How does a protein grip a surface where small nonpolar patches lie among charges of both signs? This site on the CRISPR-associated endonuclease Cas2, a helical face beside a stretch of strand, poses that problem. Covering its nonpolar atoms can also strip water from its charged groups, which then need new partners.

The target sequence is: MIERTYILAYDIPTNERYFKKRINLLLKRIGARMIQRSLWASDDLEELIRIASLIKEIGGKARVLEEKFVF

The starting binder is a nanobody of 121 residues, with three binding loops (CDR1 to CDR3) on a supporting framework: QVQLVESGGGVVQPGRSLRLSCAASGFIDGILLSGWYRQAPGKQRELVASIITASGNTYYADSVKGRFTISRDNSKNTMYLQMNSLKPEDTAVYYCAKFLLLSGGELDLVWGQGTQVTVSS

Structure prediction before any mutation:
Amino acid sequence: MIERTYILAYDIPTNERYFKKRINLLLKRIGARMIQRSLWASDDLEELIRIASLIKEIGGKARVLEEKFVF
Amino acid sequence: QVQLVESGGGVVQPGRSLRLSCAASGFIDGILLSGWYRQAPGKQRELVASIITASGNTYYADSVKGRFTISRDNSKNTMYLQMNSLKPEDTAVYYCAKFLLLSGGELDLVWGQGTQVTVSS
């Protein structure tokens, strides 16, 4: 069985700071781990897809990637 | 490209039901998630319900849990929102949306034109 970790990478316009706080709370609620600013890891792909759609809805950018370690 | 057309909105009394439909046409591959948003006057648009294409798993906003049901009929390329026990605070323009993975890995969100739902006595 292969466990997969996914990364949500996003860019939210600076005039949407209240929305950014809301996204951070949603990510914490699903148990996502912040790697760095606007870069979060989670094994819950479906919730990351839903959150990415919210980011696109307000004019942000988002990608959902699969985490792979080179080393 | 996907084109979306909503229908089923109207004016109803509190406690009644409506069923919204979202017919999709055009190129329909690459859809990751389909959903319903709503926007009340003077408020921000909010996600009401969604369904993940691959699994069929659903999400509902807390304000509509137990009252609204999202569903789909893939043979008709149509998504539905059954809205029961409607309240005045459900008054809004309702939009269907589809979240797509485009060739090249870019994500996009496609919208319908919206359908008005008004709940008043």

Every structure and every effect on binding described here is a computational prediction, not a measurement. Each variant is built on and compared with the reference, meaning the best design so far.

What does Phe99Leu, in the binder's CDR3, do to the starting design?

Result: The modelled interface improves, and this variant becomes the reference. Phe99 rests against target Ile49, Ala52, Ser53 and Lys56, while leucine keeps only Ser53 and Lys56. Elsewhere, binder Glu106 gains a salt bridge to target Arg63, and binder Leu107 gains contact with target Lys56 and a backbone hydrogen bond with target Ala62. The smaller side chain may let the loop settle against the strand.

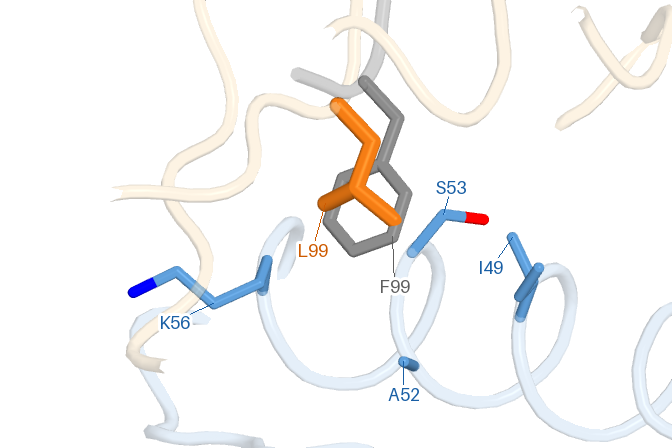
Phe99Leu, with the old side chain gray, the new one orange, and target Ile49, Ala52, Ser53 and Lys56 blue. In every panel, a dashed line is a polar contact in that particular model; the text counts only contacts that most of the models share.

How does the binder fare with Ser55Phe in CDR2 and Glu106Asp in CDR3?

Result: The pair is predicted to be severely damaging. In the reference, Ser55 hydrogen-bonds to target Glu46 and Glu106 pairs with target Arg63; the variant cannot be placed reliably on Cas2. Phenylalanine lacks the hydroxyl and aspartate has a shorter reach, so either could be responsible.

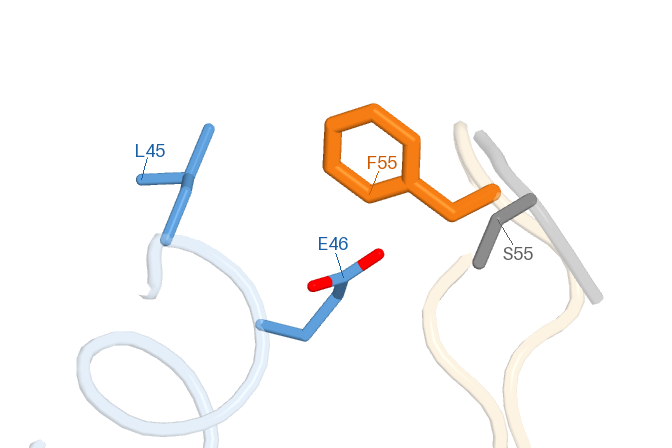
Ser55Phe beside target Leu45 and Glu46.

What if CDR3 acquires a branched side chain through Gly105Ile?

Result: The modelled interface deteriorates sharply. Gly105 only grazes target Ala62 and Arg63, yet with isoleucine no dependable complex emerges. The loop may need glycine's small size or backbone freedom.

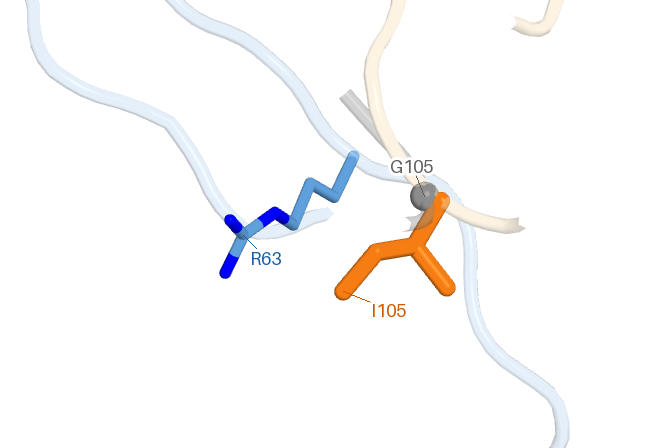
Gly105Ile overlaid on the reference pose, near target Arg63.

What follows from combining Ser55His with Gly105Glu?

Result: These mutations are predicted to be highly damaging, and the binding arrangement becomes uncertain. Glutamate near target Arg63 sounds attractive, but it also restricts a backbone that glycine leaves flexible. Histidine, meanwhile, may be too large to reproduce serine's bond to target Glu46.

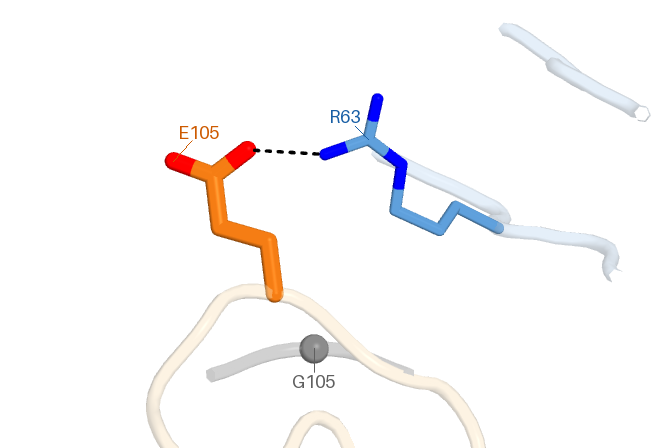
Gly105Glu with target Arg63.

Suppose two CDR2 serines change together, as Ser50Tyr and Ser55Asn. What then?

Result: The modelled interface deteriorates greatly, leaving no trustworthy placement. Binder Ser50 just brushes target Arg50, and a tyrosine ring may not fit there. Asparagine can hydrogen-bond, though perhaps not with the geometry serine offers target Glu46. The two effects cannot be separated.

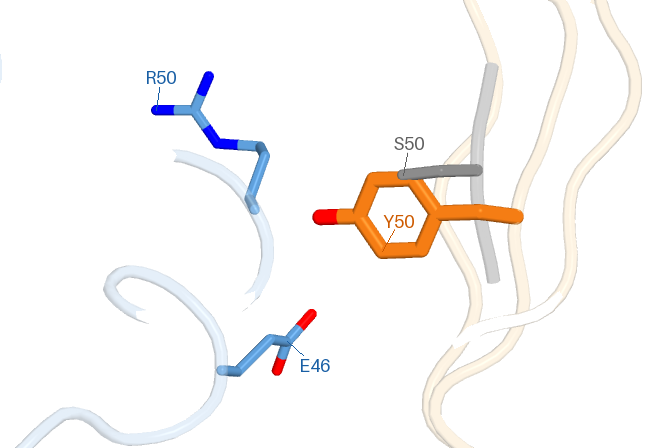
Ser50Tyr near target Glu46 and Arg50.

What does adding a hydroxyl to CDR2 through Ala54Ser do?

Result: It is predicted to be tolerated, with essentially no change, and the reference stays. Neither alanine nor serine makes a lasting contact with Cas2, which probably explains the indifference.

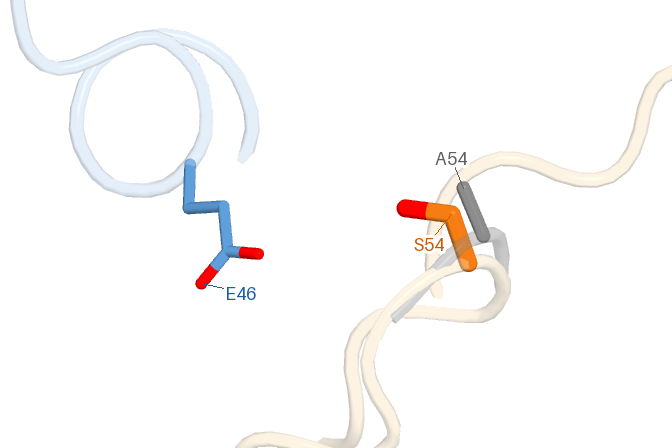
Ala54Ser with target Glu46.

How does CDR3 respond to Leu99Pro together with Leu109Gly?

Result: The combination is predicted to be very damaging. Leu99 lies against target Ser53 and Lys56, and Leu109 against target Lys56 and Glu57; without them the model finds no convincing fit. Charged side chains have nonpolar stems that leucines can cover, so lost packing is plausible, as is a distorted backbone.

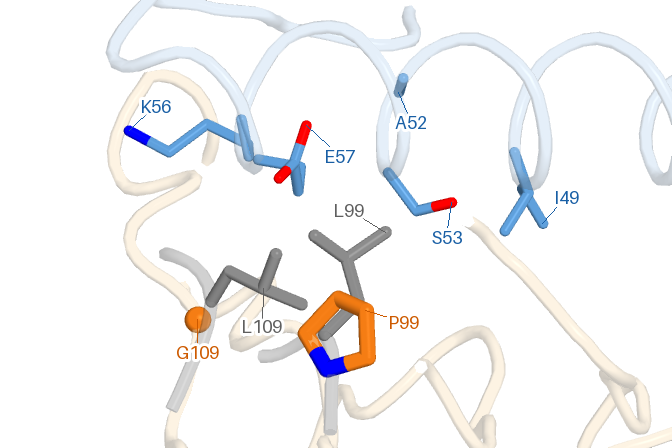
Leu99Pro and Leu109Gly overlaid on the reference pose, with target Ser53, Lys56 and Glu57.

And what does Glu106Asp do by itself?

Result: The modelled interface holds about level, and the mutation is not carried forward. Aspartate keeps the salt bridge to target Arg63, although binder Leu107 loses its backbone bond with target Ala62. This points to Ser55Phe as the likelier cause of the earlier pair's damage.

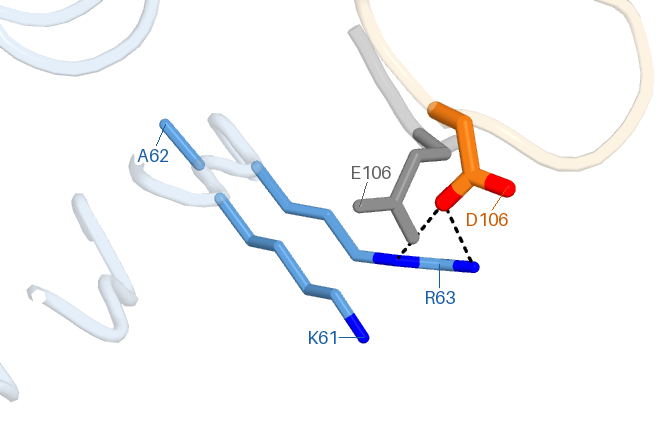
Glu106Asp beside target Lys61, Ala62 and Arg63.

What happens with Gly105Tyr and Asp108Glu, both in CDR3?

Result: The modelled interface deteriorates steeply, and the binder's position is unresolved. Both original residues touch Cas2 only lightly, Asp108 at target Lys56, so direct contacts explain little. Every replacement of Gly105 so far accompanies a large loss, suggesting a role in loop shape, though Asp108Glu may contribute.

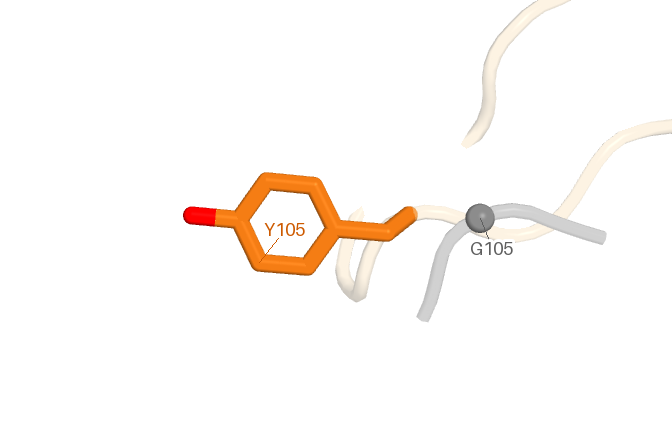
Gly105Tyr overlaid on the reference pose, with no target residue close enough to draw.

What about Leu33Ile in CDR1, paired with Leu109Ser in CDR3?

Result: Together they are predicted to be strongly damaging, with no credible complex. Leu33 sits against target Ile49, Arg50 and Ser53, and isoleucine, branching nearer the backbone, may fit differently. Serine offers much less surface than Leu109 to target Lys56 and Glu57. Either change could loosen the hold on the helix.

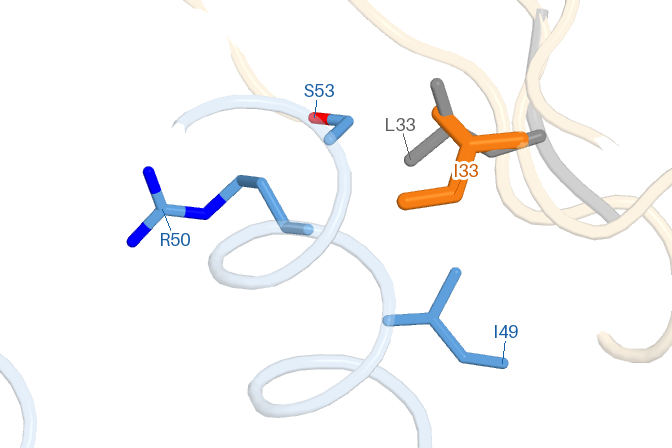
Leu33Ile overlaid on the reference pose, with target Ile49, Arg50 and Ser53.

What is the effect of Thr58Pro in CDR2?

Result: The mutation is predicted to be advantageous and joins Phe99Leu in the reference. Thr58 has no consistent target contact, and proline only skims target Arg50. The gains come from neighbours: binder Ile52 now leans on that arginine, and binder Asn57 forms a backbone hydrogen bond to it. Proline restricts backbone rotation and may hold CDR2 in a suitable shape.

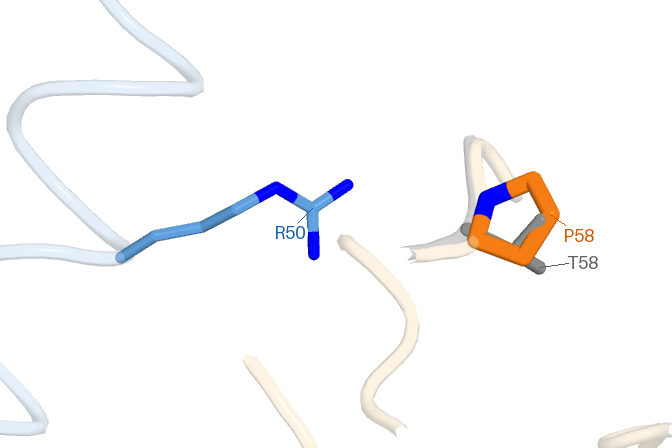
Thr58Pro near target Arg50.

How does the single mutation Ser55Met fare?

Result: The modelled interface deteriorates severely. Serine's hydrogen bond to target Glu46 gives way to a glancing touch from methionine. With nothing else mutated, this is good evidence that the carboxylate favors a hydrogen-bond donor here over a long nonpolar chain.

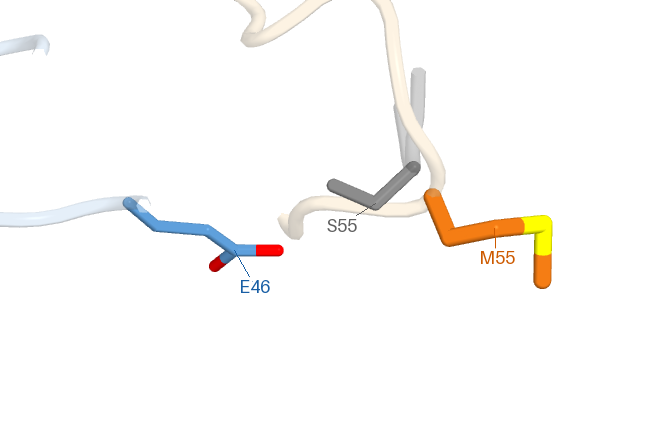
Ser55Met beside target Glu46.

What if Ile52Glu brings a charge into CDR2?

Result: It is predicted to be heavily damaging, and no reliable arrangement remains. Ile52 spans target Glu46, Ile49 and Arg50. Glutamate might in principle pair with the arginine, but lost nonpolar contact and repulsion from the target's own glutamate probably outweigh that.

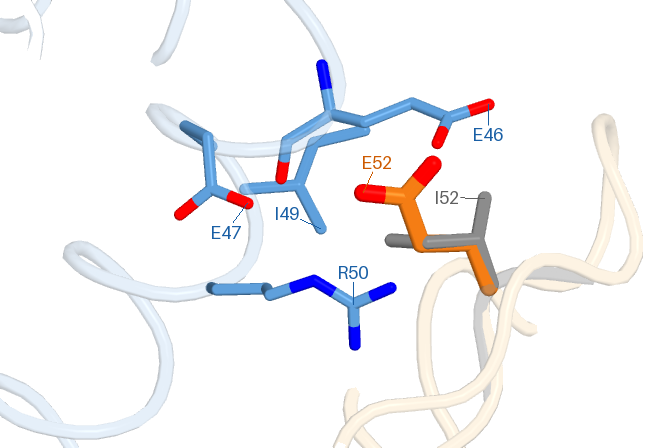
Ile52Glu overlaid on the reference pose, with target Glu46, Glu47, Ile49 and Arg50.

Back in CDR3, what does Leu99Tyr do?

Result: The modelled interface deteriorates drastically. Leucine fits against target Ser53 and Lys56, whereas the tyrosine variant has no well-defined position on Cas2. Given leucine's earlier advantage over phenylalanine, a still longer aromatic side chain probably crowds this spot.

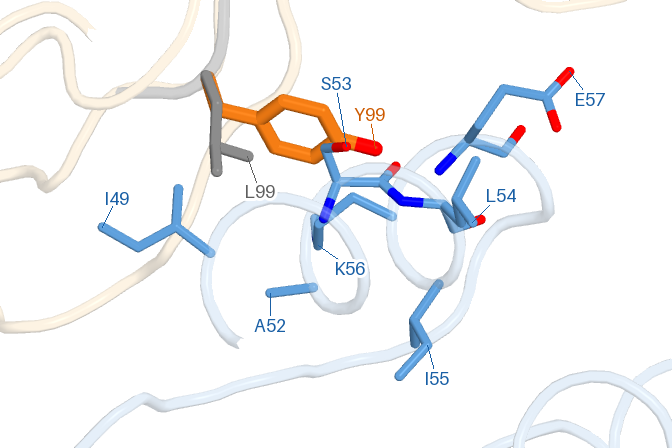
Leu99Tyr overlaid on the reference pose, with target residues including Ala52, Ser53 and Lys56.

What comes of Tyr59Pro, next door to the binder's Pro58?

Result: This proline is predicted to be severely damaging, leaving the complex in doubt. It removes a ring that rests on target Arg50, along with a backbone NH group. Either the lost contact or a strained backbone could account for the outcome.

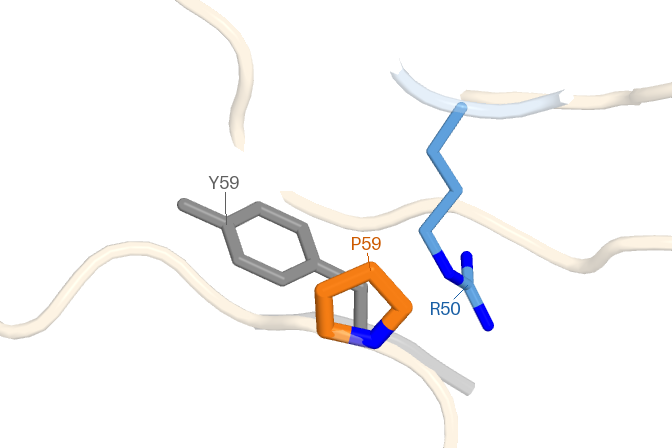
Tyr59Pro overlaid on the reference pose, near target Arg50.

How do Ser55His and Glu106Leu behave together?

Result: The modelled interface deteriorates by a wide margin, and new contacts cannot be assigned. Serine's hydroxyl is no longer available to target Glu46, and leucine cannot form a salt bridge with target Arg63. Both target charges may be left poorly partnered.

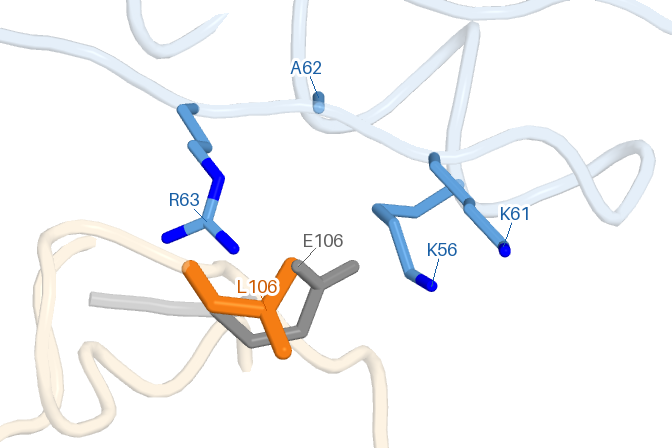
Glu106Leu with target Lys56, Lys61, Ala62 and Arg63.

What happens when Leu33Trp in CDR1 accompanies Ala54Ser in CDR2?

Result: The modelled interface improves, and both mutations enter the reference. Tryptophan keeps leucine's contacts with target Ile49 and Ser53 but gives up target Arg50, while Ser54 lightly meets target Glu46. Binder Gly105 gains a backbone hydrogen bond with target Val64, and binder Glu106 and Leu107 settle against target Arg63. Binder Tyr59 stops resting on target Arg50, as does Leu107 on target Lys56.

Since Ala54Ser alone is neutral on an earlier reference, tryptophan is the likelier driver, perhaps by shifting CDR3 toward the strand, but it is not tested alone.

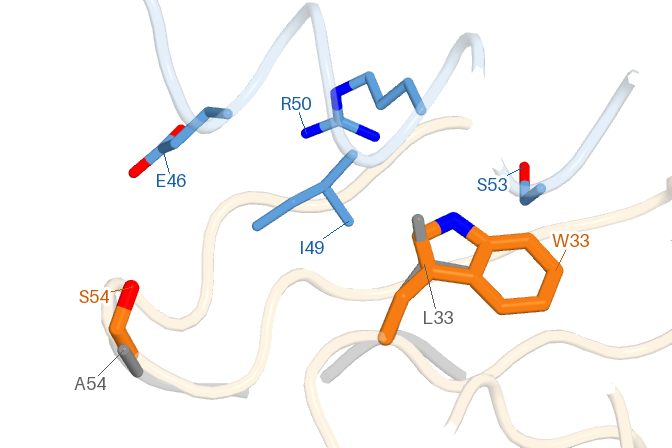
Leu33Trp and Ala54Ser with target Glu46, Ile49, Arg50 and Ser53.

What do Ser55Thr in CDR2 and Gly104Phe in CDR3 bring?

Result: The pair is predicted to be tolerated, with no clear gain, so the reference stands. Threonine preserves the hydrogen bond to target Glu46 and adds some packing there, consistent with a preference for a small hydroxyl side chain. Binder position 104 keeps its backbone hydrogen bond to target Arg63, which apparently does not require glycine.

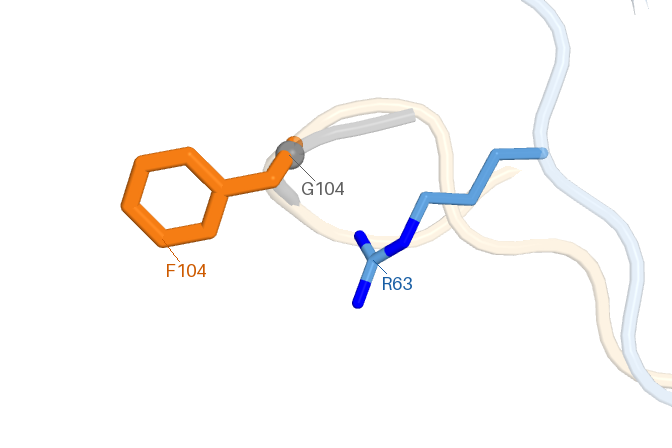
Gly104Phe beside target Arg63.

What does Leu99Trp do in CDR3?

Result: The mutation is predicted to be highly damaging. Leucine now nestles against target Ala52, Ser53 and Lys56, and with tryptophan the model cannot settle on a complex. As with tyrosine, excess bulk is the probable reason.

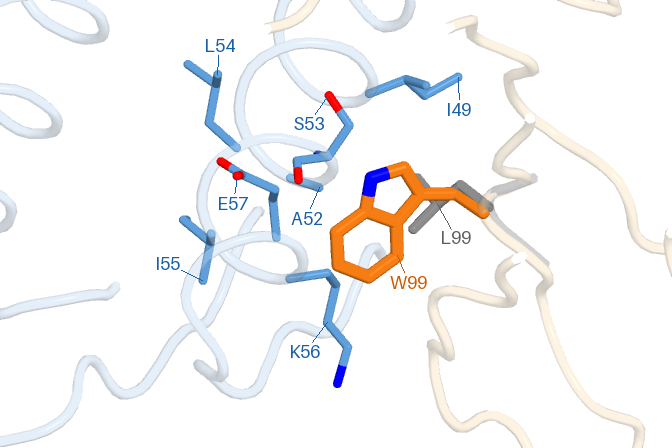
Leu99Trp overlaid on the reference pose, with target residues including Ala52, Ser53 and Lys56.

The best design overall carries Leu33Trp, Ala54Ser, Thr58Pro and Phe99Leu. Its interface is confidently modelled and predicted to be far better than that of the starting design.

Its sequence is: QVQLVESGGGVVQPGRSLRLSCAASGFIDGILWSGWYRQAPGKQRELVASIITSSGNPYYADSVKGRFTISRDNSKNTMYLQMNSLKPEDTAVYYCAKLLLLSGGELDLVWGQGTQVTVSS

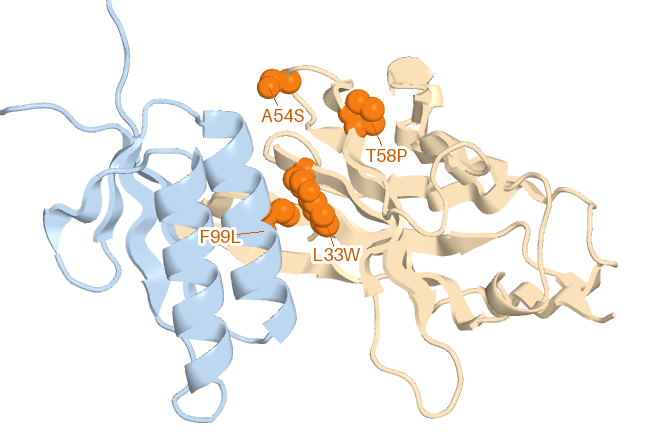
The whole final complex, with Cas2 pale blue, the binder pale orange, and side chains that differ from the start as orange spheres.

What, then, does this target want from a binder? Along the helix, the predictions favor nonpolar side chains of the appropriate size: binder Trp33 over target Ile49 and Ser53, Ile52 over target Glu46, Ile49 and Arg50, and Leu99 and Leu109 around target Lys56. They also favor polar partners for the flanking acids. Target Glu46 takes hydrogen bonds from binder Asn57 and from serine or threonine at position 55. Target Glu57 pairs with framework Arg45 and is covered by framework Tyr37 and Trp111, although no mutation tests these residues.

Along the strand, the favored contacts rely largely on backbone hydrogen bonds, from binder positions 104, 105 and 107 to target Arg63, Val64 and Ala62 respectively. Loop shape appears to matter, with glycine preferred at binder position 105 and proline at 58, while either acid is tolerated at 106.

The predictions disfavor aromatic rings at binder position 99, glutamate at 52, methionine at 55, isoleucine at 105 and proline at 59. Shrinking Leu109 and putting phenylalanine, histidine or asparagine at 55 also look risky, though that evidence comes only from paired mutations.